The target is a helix-turn-helix protein from Micrococcales.

Target sequence: MARSRVSDADREFGQHLGEYLRDVRTSAKLSAQQVAEASSLSIDTVRSIETGRIKAPSFFTVAHIASALGLGLDQIRDAIEVRQAGRRS

Starting nanobody, numbered sequentially along the chain: QVQLQESGGGLVQAGGSLRLSCAASGRTSSINRVAWFRQTPGKEREFVAAIIISNGKALYADSVKGRLTISRGNAKNTVSLQMNVLKPDDTAVYYCAALEILGNFAKHYWGQGTQVTVSS

Predicted structure:
């Protein structure tokens, strides 16, 4: 079998990204629809990123969601790195 | 930790206006957003509006769009909710809430609430 088109590490990163964004959204008590509107994305795109169906979303897509959630990009990176290390603060 | 103090509630006739204020004190550097919720007896708290501290983006519940405006207040660490064209259905206790995000940790802090009563 050919090796996965997305490495295990990249797949894990995409999954943690989606999980983190969903956790922030739900902590903020926002619906996926509200984030979609605030980020100028479709609700399907927001949901697909949150579930990990889109494993490597574009930088611009992530930046729009980050803006809608009030997150810095370095904040997102740092949170994901903690999740990848198996640590949660 | 963060302490929140609401002010500006009161009694107003239908069609009138009120301005609510929320002052935050304590460790505020990690506050992501400030939101207003409202609650009537026997119901869960209802989202009204939020403002993201880093970029000033505001979000509103559909029920209040066009009548309520959330903004940063003039005083440091304050958020205002301008309430116009008030209706009896807007009668509720209004709570200020702050969402703190530190890494993967998120926590809400709540004020004690301020009563808004709109008479016909």
């Amino acid at each position: 079998m050919a090796r996965s088109r997305v490495s295990d590490a990249d797949r894990e990163f995409g999954q943690h990204l989606g999980e983190y964004l969903r956790d922030v959204r739900t902590s903020a008590k926002l619906s996926a629809q509200q984030v979609a509107e605030a980020s100028s994305l479709s609700i399907d795109t927001v949901r697909s990123i949150e579930t990990g169906r889109i494993k490597a979303p574009s930088f611009f897509t992530v930046a729009h969601i980050a803006s809608a959630l009030g997150l810095g990009l370095d904040q997102i990176r740092d949170a994901i790195e903690v999740r990848q290390a198996g640590r949660r603060s | 930790q963060v302490q929140l103090q609401e002010s500006g509630g009161g009694l107003v006739q239908a069609g009138g206006s009120l301005r609510l204020s929320c002052a935050a004190s304590g460790r505020t550097s990690s506050i992501n957003r400030v939101a207003w919720f409202r609650q009537t007896p026997g119901k869960e708290r209802e989202f009204v509006a939020a403002i993201i501290i880093s970029n000033g983006k505001a979000l509103y519940a559909d029920s209040v769009k066009g009548r309520l405006t959330i903004s940063r207040g003039n005083a440091k660490n304050t958020v205002s909710l301008q309430m116009n064209v008030l209706k009896p259905d807007d009668t509720a206790v209004y709570y200020c809430a702050a969402l703190e995000i530190l890494g993967n940790f998120a926590k809400h802090y709540w004020g004690q609430g301020t009563q808004v009563t709109v008479s016909s």

All structures and binding effects here were computed rather than measured, so even the plausible ones remain predictions.

## Design 1: S54R

The binder's Ser54, in CDR2, only grazed target Gly70. With arginine there, predicted affinity was higher, and this design became the current lead. Arg54 lay against target Leu71, probably because its longer side chain could reach that far. Binder Asn55 also gained a hydrogen bond to target Ser67.

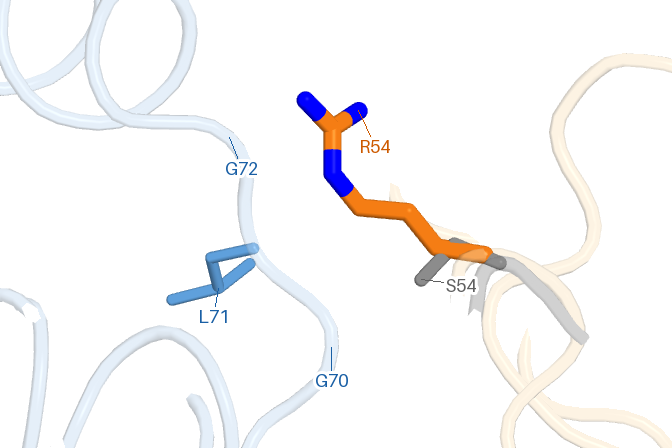
S54R near target Gly70, Leu71 and Gly72, with the old side chain gray, the new one orange and target residues blue. Throughout, dashed lines are the polar contacts of just the one model drawn; a bond that most other predictions lack is treated as absent in the text.

## Design 2: A106F

Ala106 in the binder's CDR3 made slight contact with target Ser27. The replacement was expected to enhance affinity and was carried forward. Phe106 spread across Tyr20, Asp23, Val24 and Ser27, so the ring likely covered a face of the target helix that a methyl group had left open. Smaller shifts elsewhere included the loss of binder Phe37's contact with target Lys29.

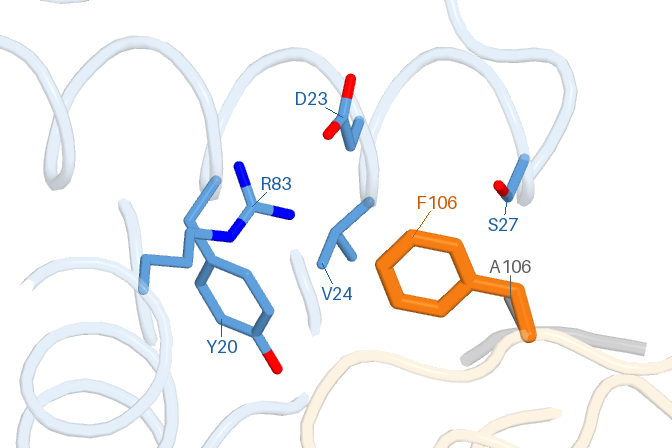
A106F beside target Tyr20, Asp23, Val24 and Ser27.

## Design 3: F106W

This replacement enlarged the binder ring resting on target Tyr20, Asp23, Val24 and Ser27. It scored far below the current lead. Trp106 kept Asp23 and Ser27 and hydrogen-bonded to the latter, but lost Tyr20 and Val24. The bulkier indole apparently could not settle against the hydrophobic part of the patch.

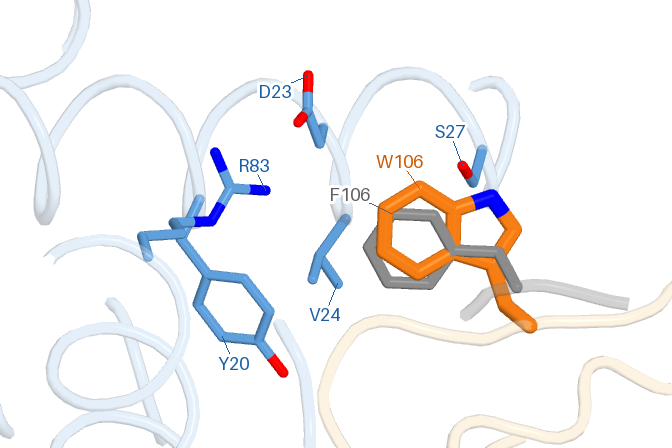
F106W beside target Tyr20, Asp23, Val24 and Ser27.

## Design 4: N55H+L99W

Binder Asn55 in CDR2 hydrogen-bonded to the backbone of target Ser67, while Leu99 in CDR3 sat against target Ser27 and Ala28. Together the replacements were predicted to impair binding severely. His55 touched Ser67 without the hydrogen bond. Trp99 retained leucine's partners and bonded to the Ser27 backbone. Either the lost bond at 55 or crowding at 99 could have been responsible.

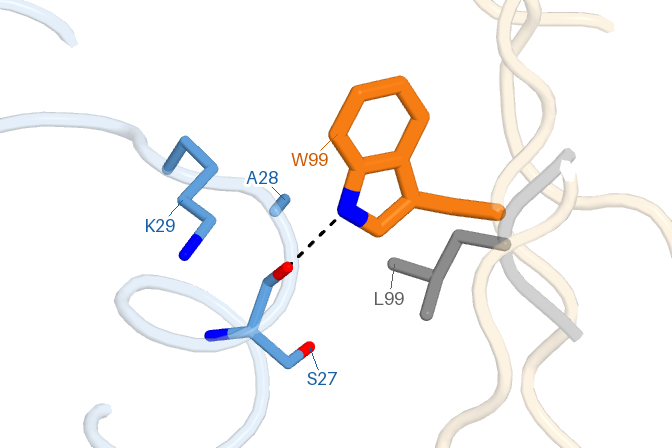
L99W beside target Ser27, Ala28 and Lys29.

## Design 5: I101T+F106W

In the binder's CDR3, Ile101 touched target Val24, and Phe106 covered Tyr20, Asp23, Val24 and Ser27. By the model, this variant was much less likely to bind. Its placement on the target was too uncertain to assign contacts. Since F106W had already fared badly alone, threonine's share could not be judged.

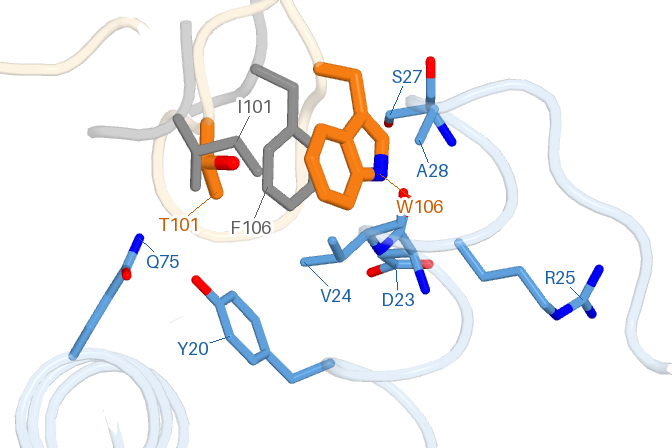
I101T+F106W laid onto the earlier design's pose, near target Tyr20, Val24 and Ser27.

## Design 6: I53T+H108W

Binder Ile53 in CDR2 had no consistent partner, and His108 in CDR3 hydrogen-bonded to the backbone of target Ser27. The pair scored above the current lead, and both replacements were kept. Trp108 preserved that bond and added contact with target Ala28 and Lys29, while binder Phe37 regained Lys29. Thr53 remained unengaged. An indole offers both a hydrogen-bond donor and a broad nonpolar face, which could explain the gain, but neither replacement was tested alone.

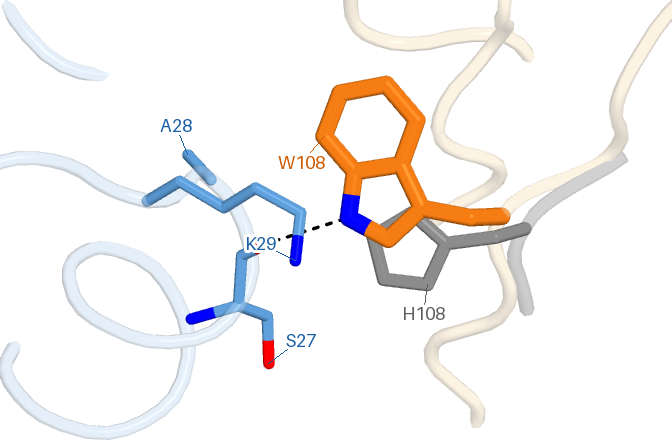
H108W beside target Ser27, Ala28 and Lys29.

## Design 7: I52V

The binder's Ile52 in CDR2 leaned on target Gly70. Shortening it left predicted affinity about the same, and isoleucine stayed. Val52 only brushed Gly70, while binder Arg54 picked up contact with that residue, perhaps making up the difference.

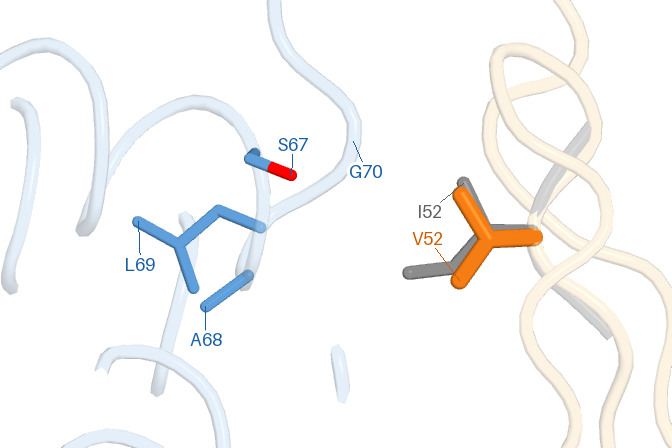
I52V beside target Ser67, Ala68, Leu69 and Gly70.

## Design 8: K57R+L99N

Binder Lys57 in CDR2 hydrogen-bonded to target Ser67, and Leu99 contacted target Ser27 and Ala28. The combination was expected to reduce affinity. Arg57 bonded to the backbone of target Ala38 instead, and Asn99 exchanged leucine's packing for a hydrogen bond to Ser27. A polar amide may be a poor substitute for that nonpolar cover, although the arginine could also have contributed.

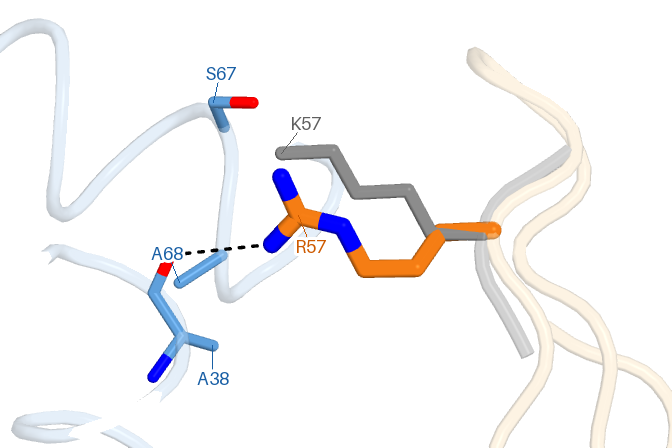
K57R near target Ala38, Ser67 and Ala68.

## Design 9: L99V

Here the binder's Leu99, against target Ser27 and Ala28, was replaced alone. Predicted affinity was far lower. Val99 made no lasting contact, and binder Ile101 lost target Val24. New contacts from binder Leu59 to target Leu30 and from Trp108 to Ser27 did not compensate. Valine is hydrophobic too, but was probably too short to reach the helix.

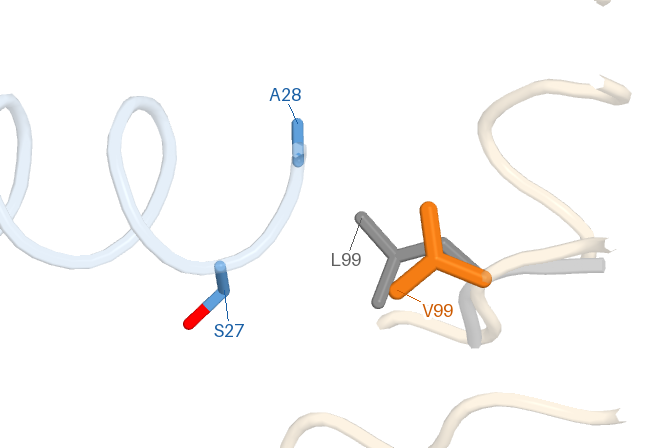
L99V near target Ser27 and Ala28.

## Design 10: R54S

This replacement restored the binder's original serine where Arg54 touched target Leu71. The design scored about level with the current lead, which kept arginine. Ser54 again just skimmed target Gly70. Despite its earlier benefit, the Leu71 contact seemed dispensable in this background, for reasons the contacts did not reveal.

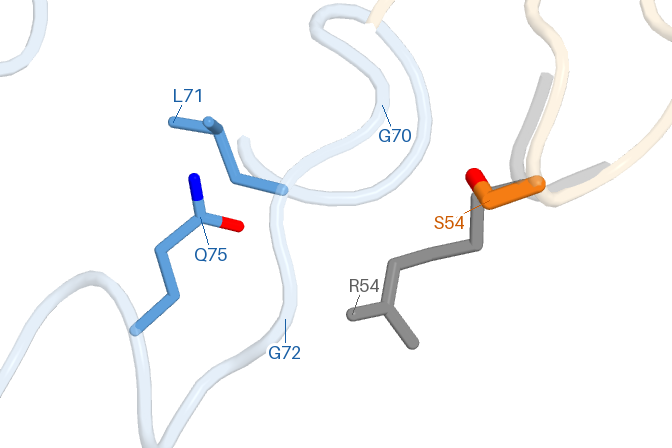
R54S near target Gly70, Leu71, Gly72 and Gln75.

## Design 11: I101S

Binder Ile101 rested against target Val24. Serine in its place was predicted to impair binding greatly. Ser101 made only faint contact with target Gln75, and target Tyr20 lost both its hydrogen bond to the binder's Gly103 backbone and its contact with Phe106. Binder Lys57 also switched from target Ser67 to the Ala38 backbone. A small polar residue may have left this stretch of CDR3 without hydrophobic support.

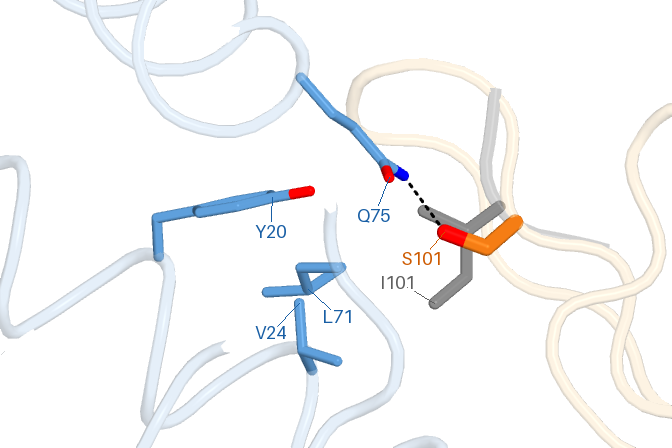
I101S among target Tyr20, Val24, Leu71 and Gln75.

## Design 12: N32I

Asn32 in the binder's CDR1 hydrogen-bonded to the backbone of target Leu69 and Gly70. The isoleucine variant was less likely to bind, by the model. Ile32 made only glancing contacts there, and binder Arg33 lost its own bond to Leu69. Gains elsewhere, including a backbone bond from binder Ile101 to target Gln75, did not offset this. The exposed backbone at the end of this target helix probably needs a polar partner.

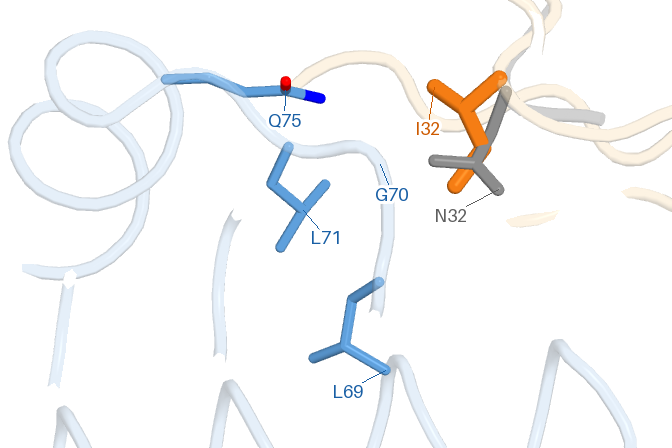
N32I beside target Leu69, Gly70, Leu71 and Gln75.

## Design 13: I101V

The binder's Ile101, in contact with target Val24, was shortened by one carbon. Little change in affinity was predicted, and the current lead stood. Val101 lightly touched target Tyr20, Leu71 and Gln75, and the Gly103 bond to Tyr20 survived. Compared with serine, this suggested that a compact, branched hydrophobic side chain mattered more than the Val24 contact itself.

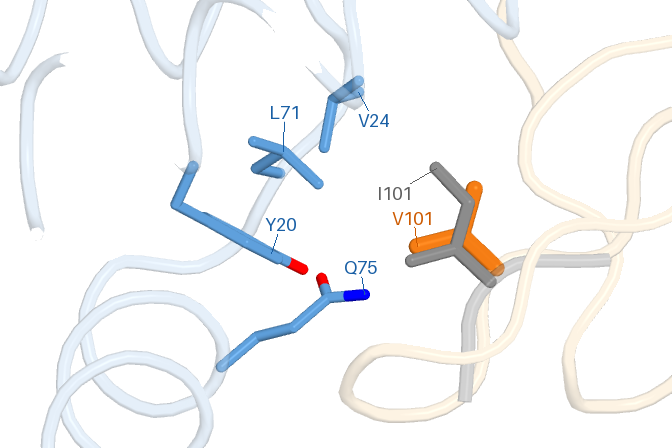
I101V among target Tyr20, Val24, Leu71 and Gln75.

## Design 14: L99G

Glycine removed the binder side chain that met target Ser27 and Ala28. The result scored far below the current lead. Gly99 had no stable partner, and other binder contacts disappeared: Asn32 with target Leu69, Arg33 with Ala28, and Lys57 with Ser67. Binder Phe47 and Ile52 found new partners, suggesting that the nanobody shifted without leucine to brace it.

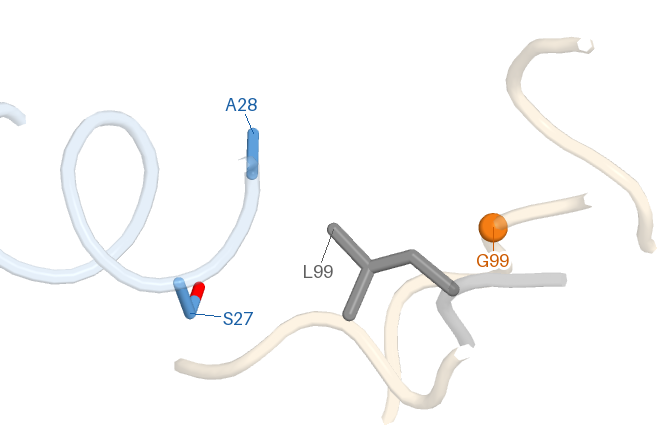
L99G near target Ser27 and Ala28.

## Design 15: L59M

Binder Leu59 in CDR2 lay just within reach of target Leu30 and Gln34. Methionine was predicted to bind about equally well and was not adopted. Met59 made fuller contact with both residues, plausibly through its longer, flexible chain. The contacts did not explain why this brought no gain.

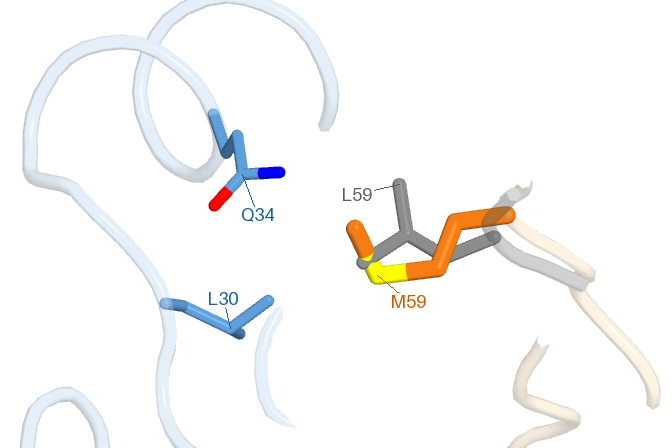
L59M beside target Leu30 and Gln34.

## Design 16: R54Y+L59I

In the binder, Arg54 touched target Leu71, and Leu59 grazed target Leu30 and Gln34. Predicted affinity was lower with the two replacements. Tyr54 settled on target Gly70, and Ile59 kept only a light touch on Leu30. Binder Ile52 lost Gly70, and Lys57 lost its bond to target Ser67. Since serine had been tolerated at 54, disturbance of CDR2 seemed a likelier cause than losing Leu71, though either replacement could have produced it.

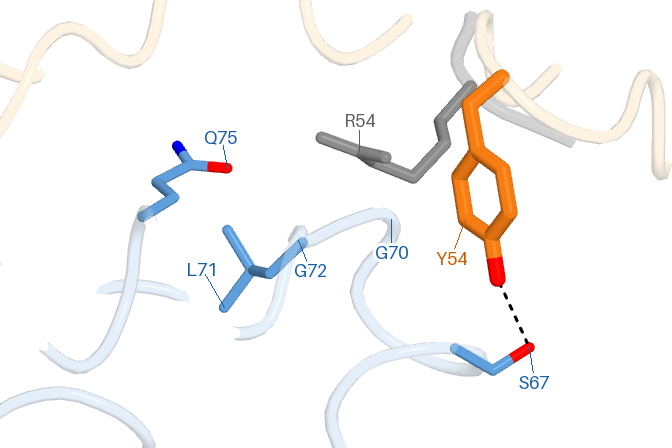
R54Y near target Ser67, Gly70 and Leu71.

## Design 17: S29F

Ser29 in the binder's CDR1 had no persistent contact with the target. The design was about as likely to bind as the current lead, by the model, and serine was retained. Phe29 found no partner either, presumably lying too far from the target for its ring to matter.

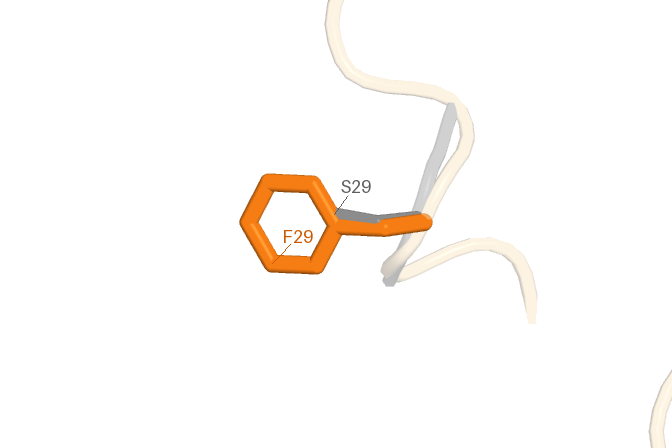
S29F, with no target residue close enough to be drawn.

## Design 18: I101F

An aromatic ring replaced binder Ile101 next to target Val24. This was expected to reduce affinity sharply. Phe101 kept Val24 and added target Leu71, but the binder's Gly103 backbone lost its hydrogen bond to Tyr20. Serine had broken the same bond whereas valine had spared it, so position 101 may need the right size to hold the loop in place.

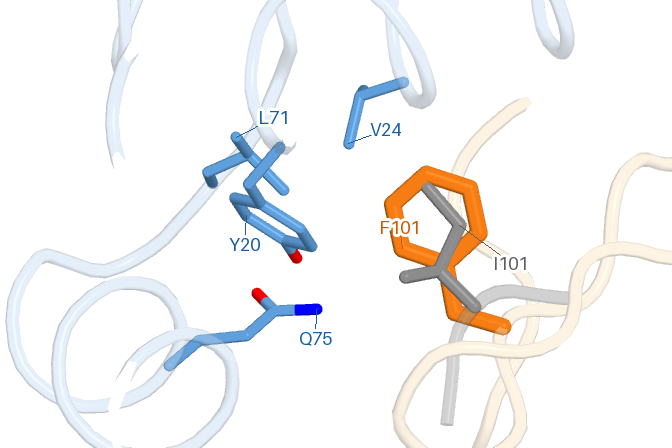
I101F among target Tyr20, Val24, Leu71 and Gln75.

## Design 19: R33I

Binder Arg33 in CDR1 lay against target Ala28 and hydrogen-bonded to the Leu69 backbone. The replacement scored below the current lead. Ile33 only skimmed target Ala28, Leu30 and Leu69. Binder Asn32 lost its bond to Leu69, and Arg54 and Lys57 lost their partners, although Phe47 and Ile52 gained contacts. Arginine probably suited this spot by combining a long aliphatic stem with a hydrogen-bonding tip.

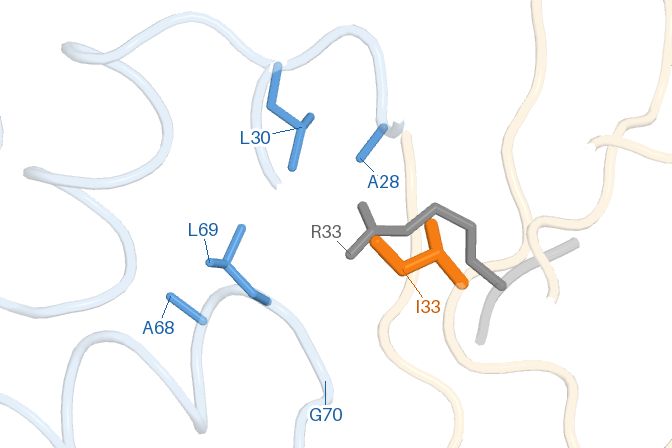
R33I near target Ala28, Leu30 and Leu69.

## The final design

Design 6, carrying I53T+S54R+A106F+H108W, was the best overall. It scored far above the starting nanobody, and its interface was predicted with confidence.

Final sequence: QVQLQESGGGLVQAGGSLRLSCAASGRTSSINRVAWFRQTPGKEREFVAAIITRNGKALYADSVKGRLTISRGNAKNTVSLQMNVLKPDDTAVYYCAALEILGNFFKWYWGQGTQVTVSS

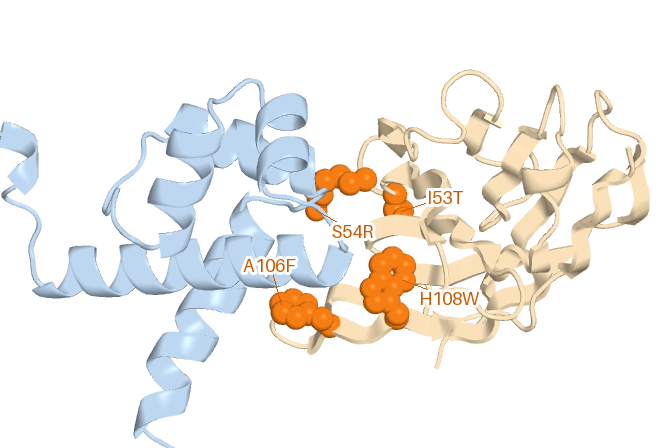
The final complex, with the target pale blue, the binder pale orange and the side chains that differ from the start as orange spheres.

## What this target wants

The predictions favored well-fitted hydrophobic side chains from the binder's CDR3 along the target helix from Tyr20 to Ala28: leucine at 99, isoleucine or valine at 101, and phenylalanine at 106. Tryptophan at 108, reaching target Lys29, was favored in combination with Thr53. Binder Gly103 bonded to target Tyr20, and Asn104 engaged target Ala79 and Arg83, though neither was varied.

Around target Ser67 to Gly70, the predictions favored hydrogen-bonding side chains, most clearly binder Asn32 and Arg33. Asn55 and Lys57 also bonded there but were replaced only alongside other changes. Binder positions 29, 52, 54 and 59 each tolerated an alternative.

The predictions argued against shrinking Leu99, placing serine or phenylalanine at 101, enlarging Phe106 to tryptophan, or putting isoleucine at 32 or 33. Extra contacts alone did not ensure higher predicted affinity, especially when existing hydrogen bonds were lost.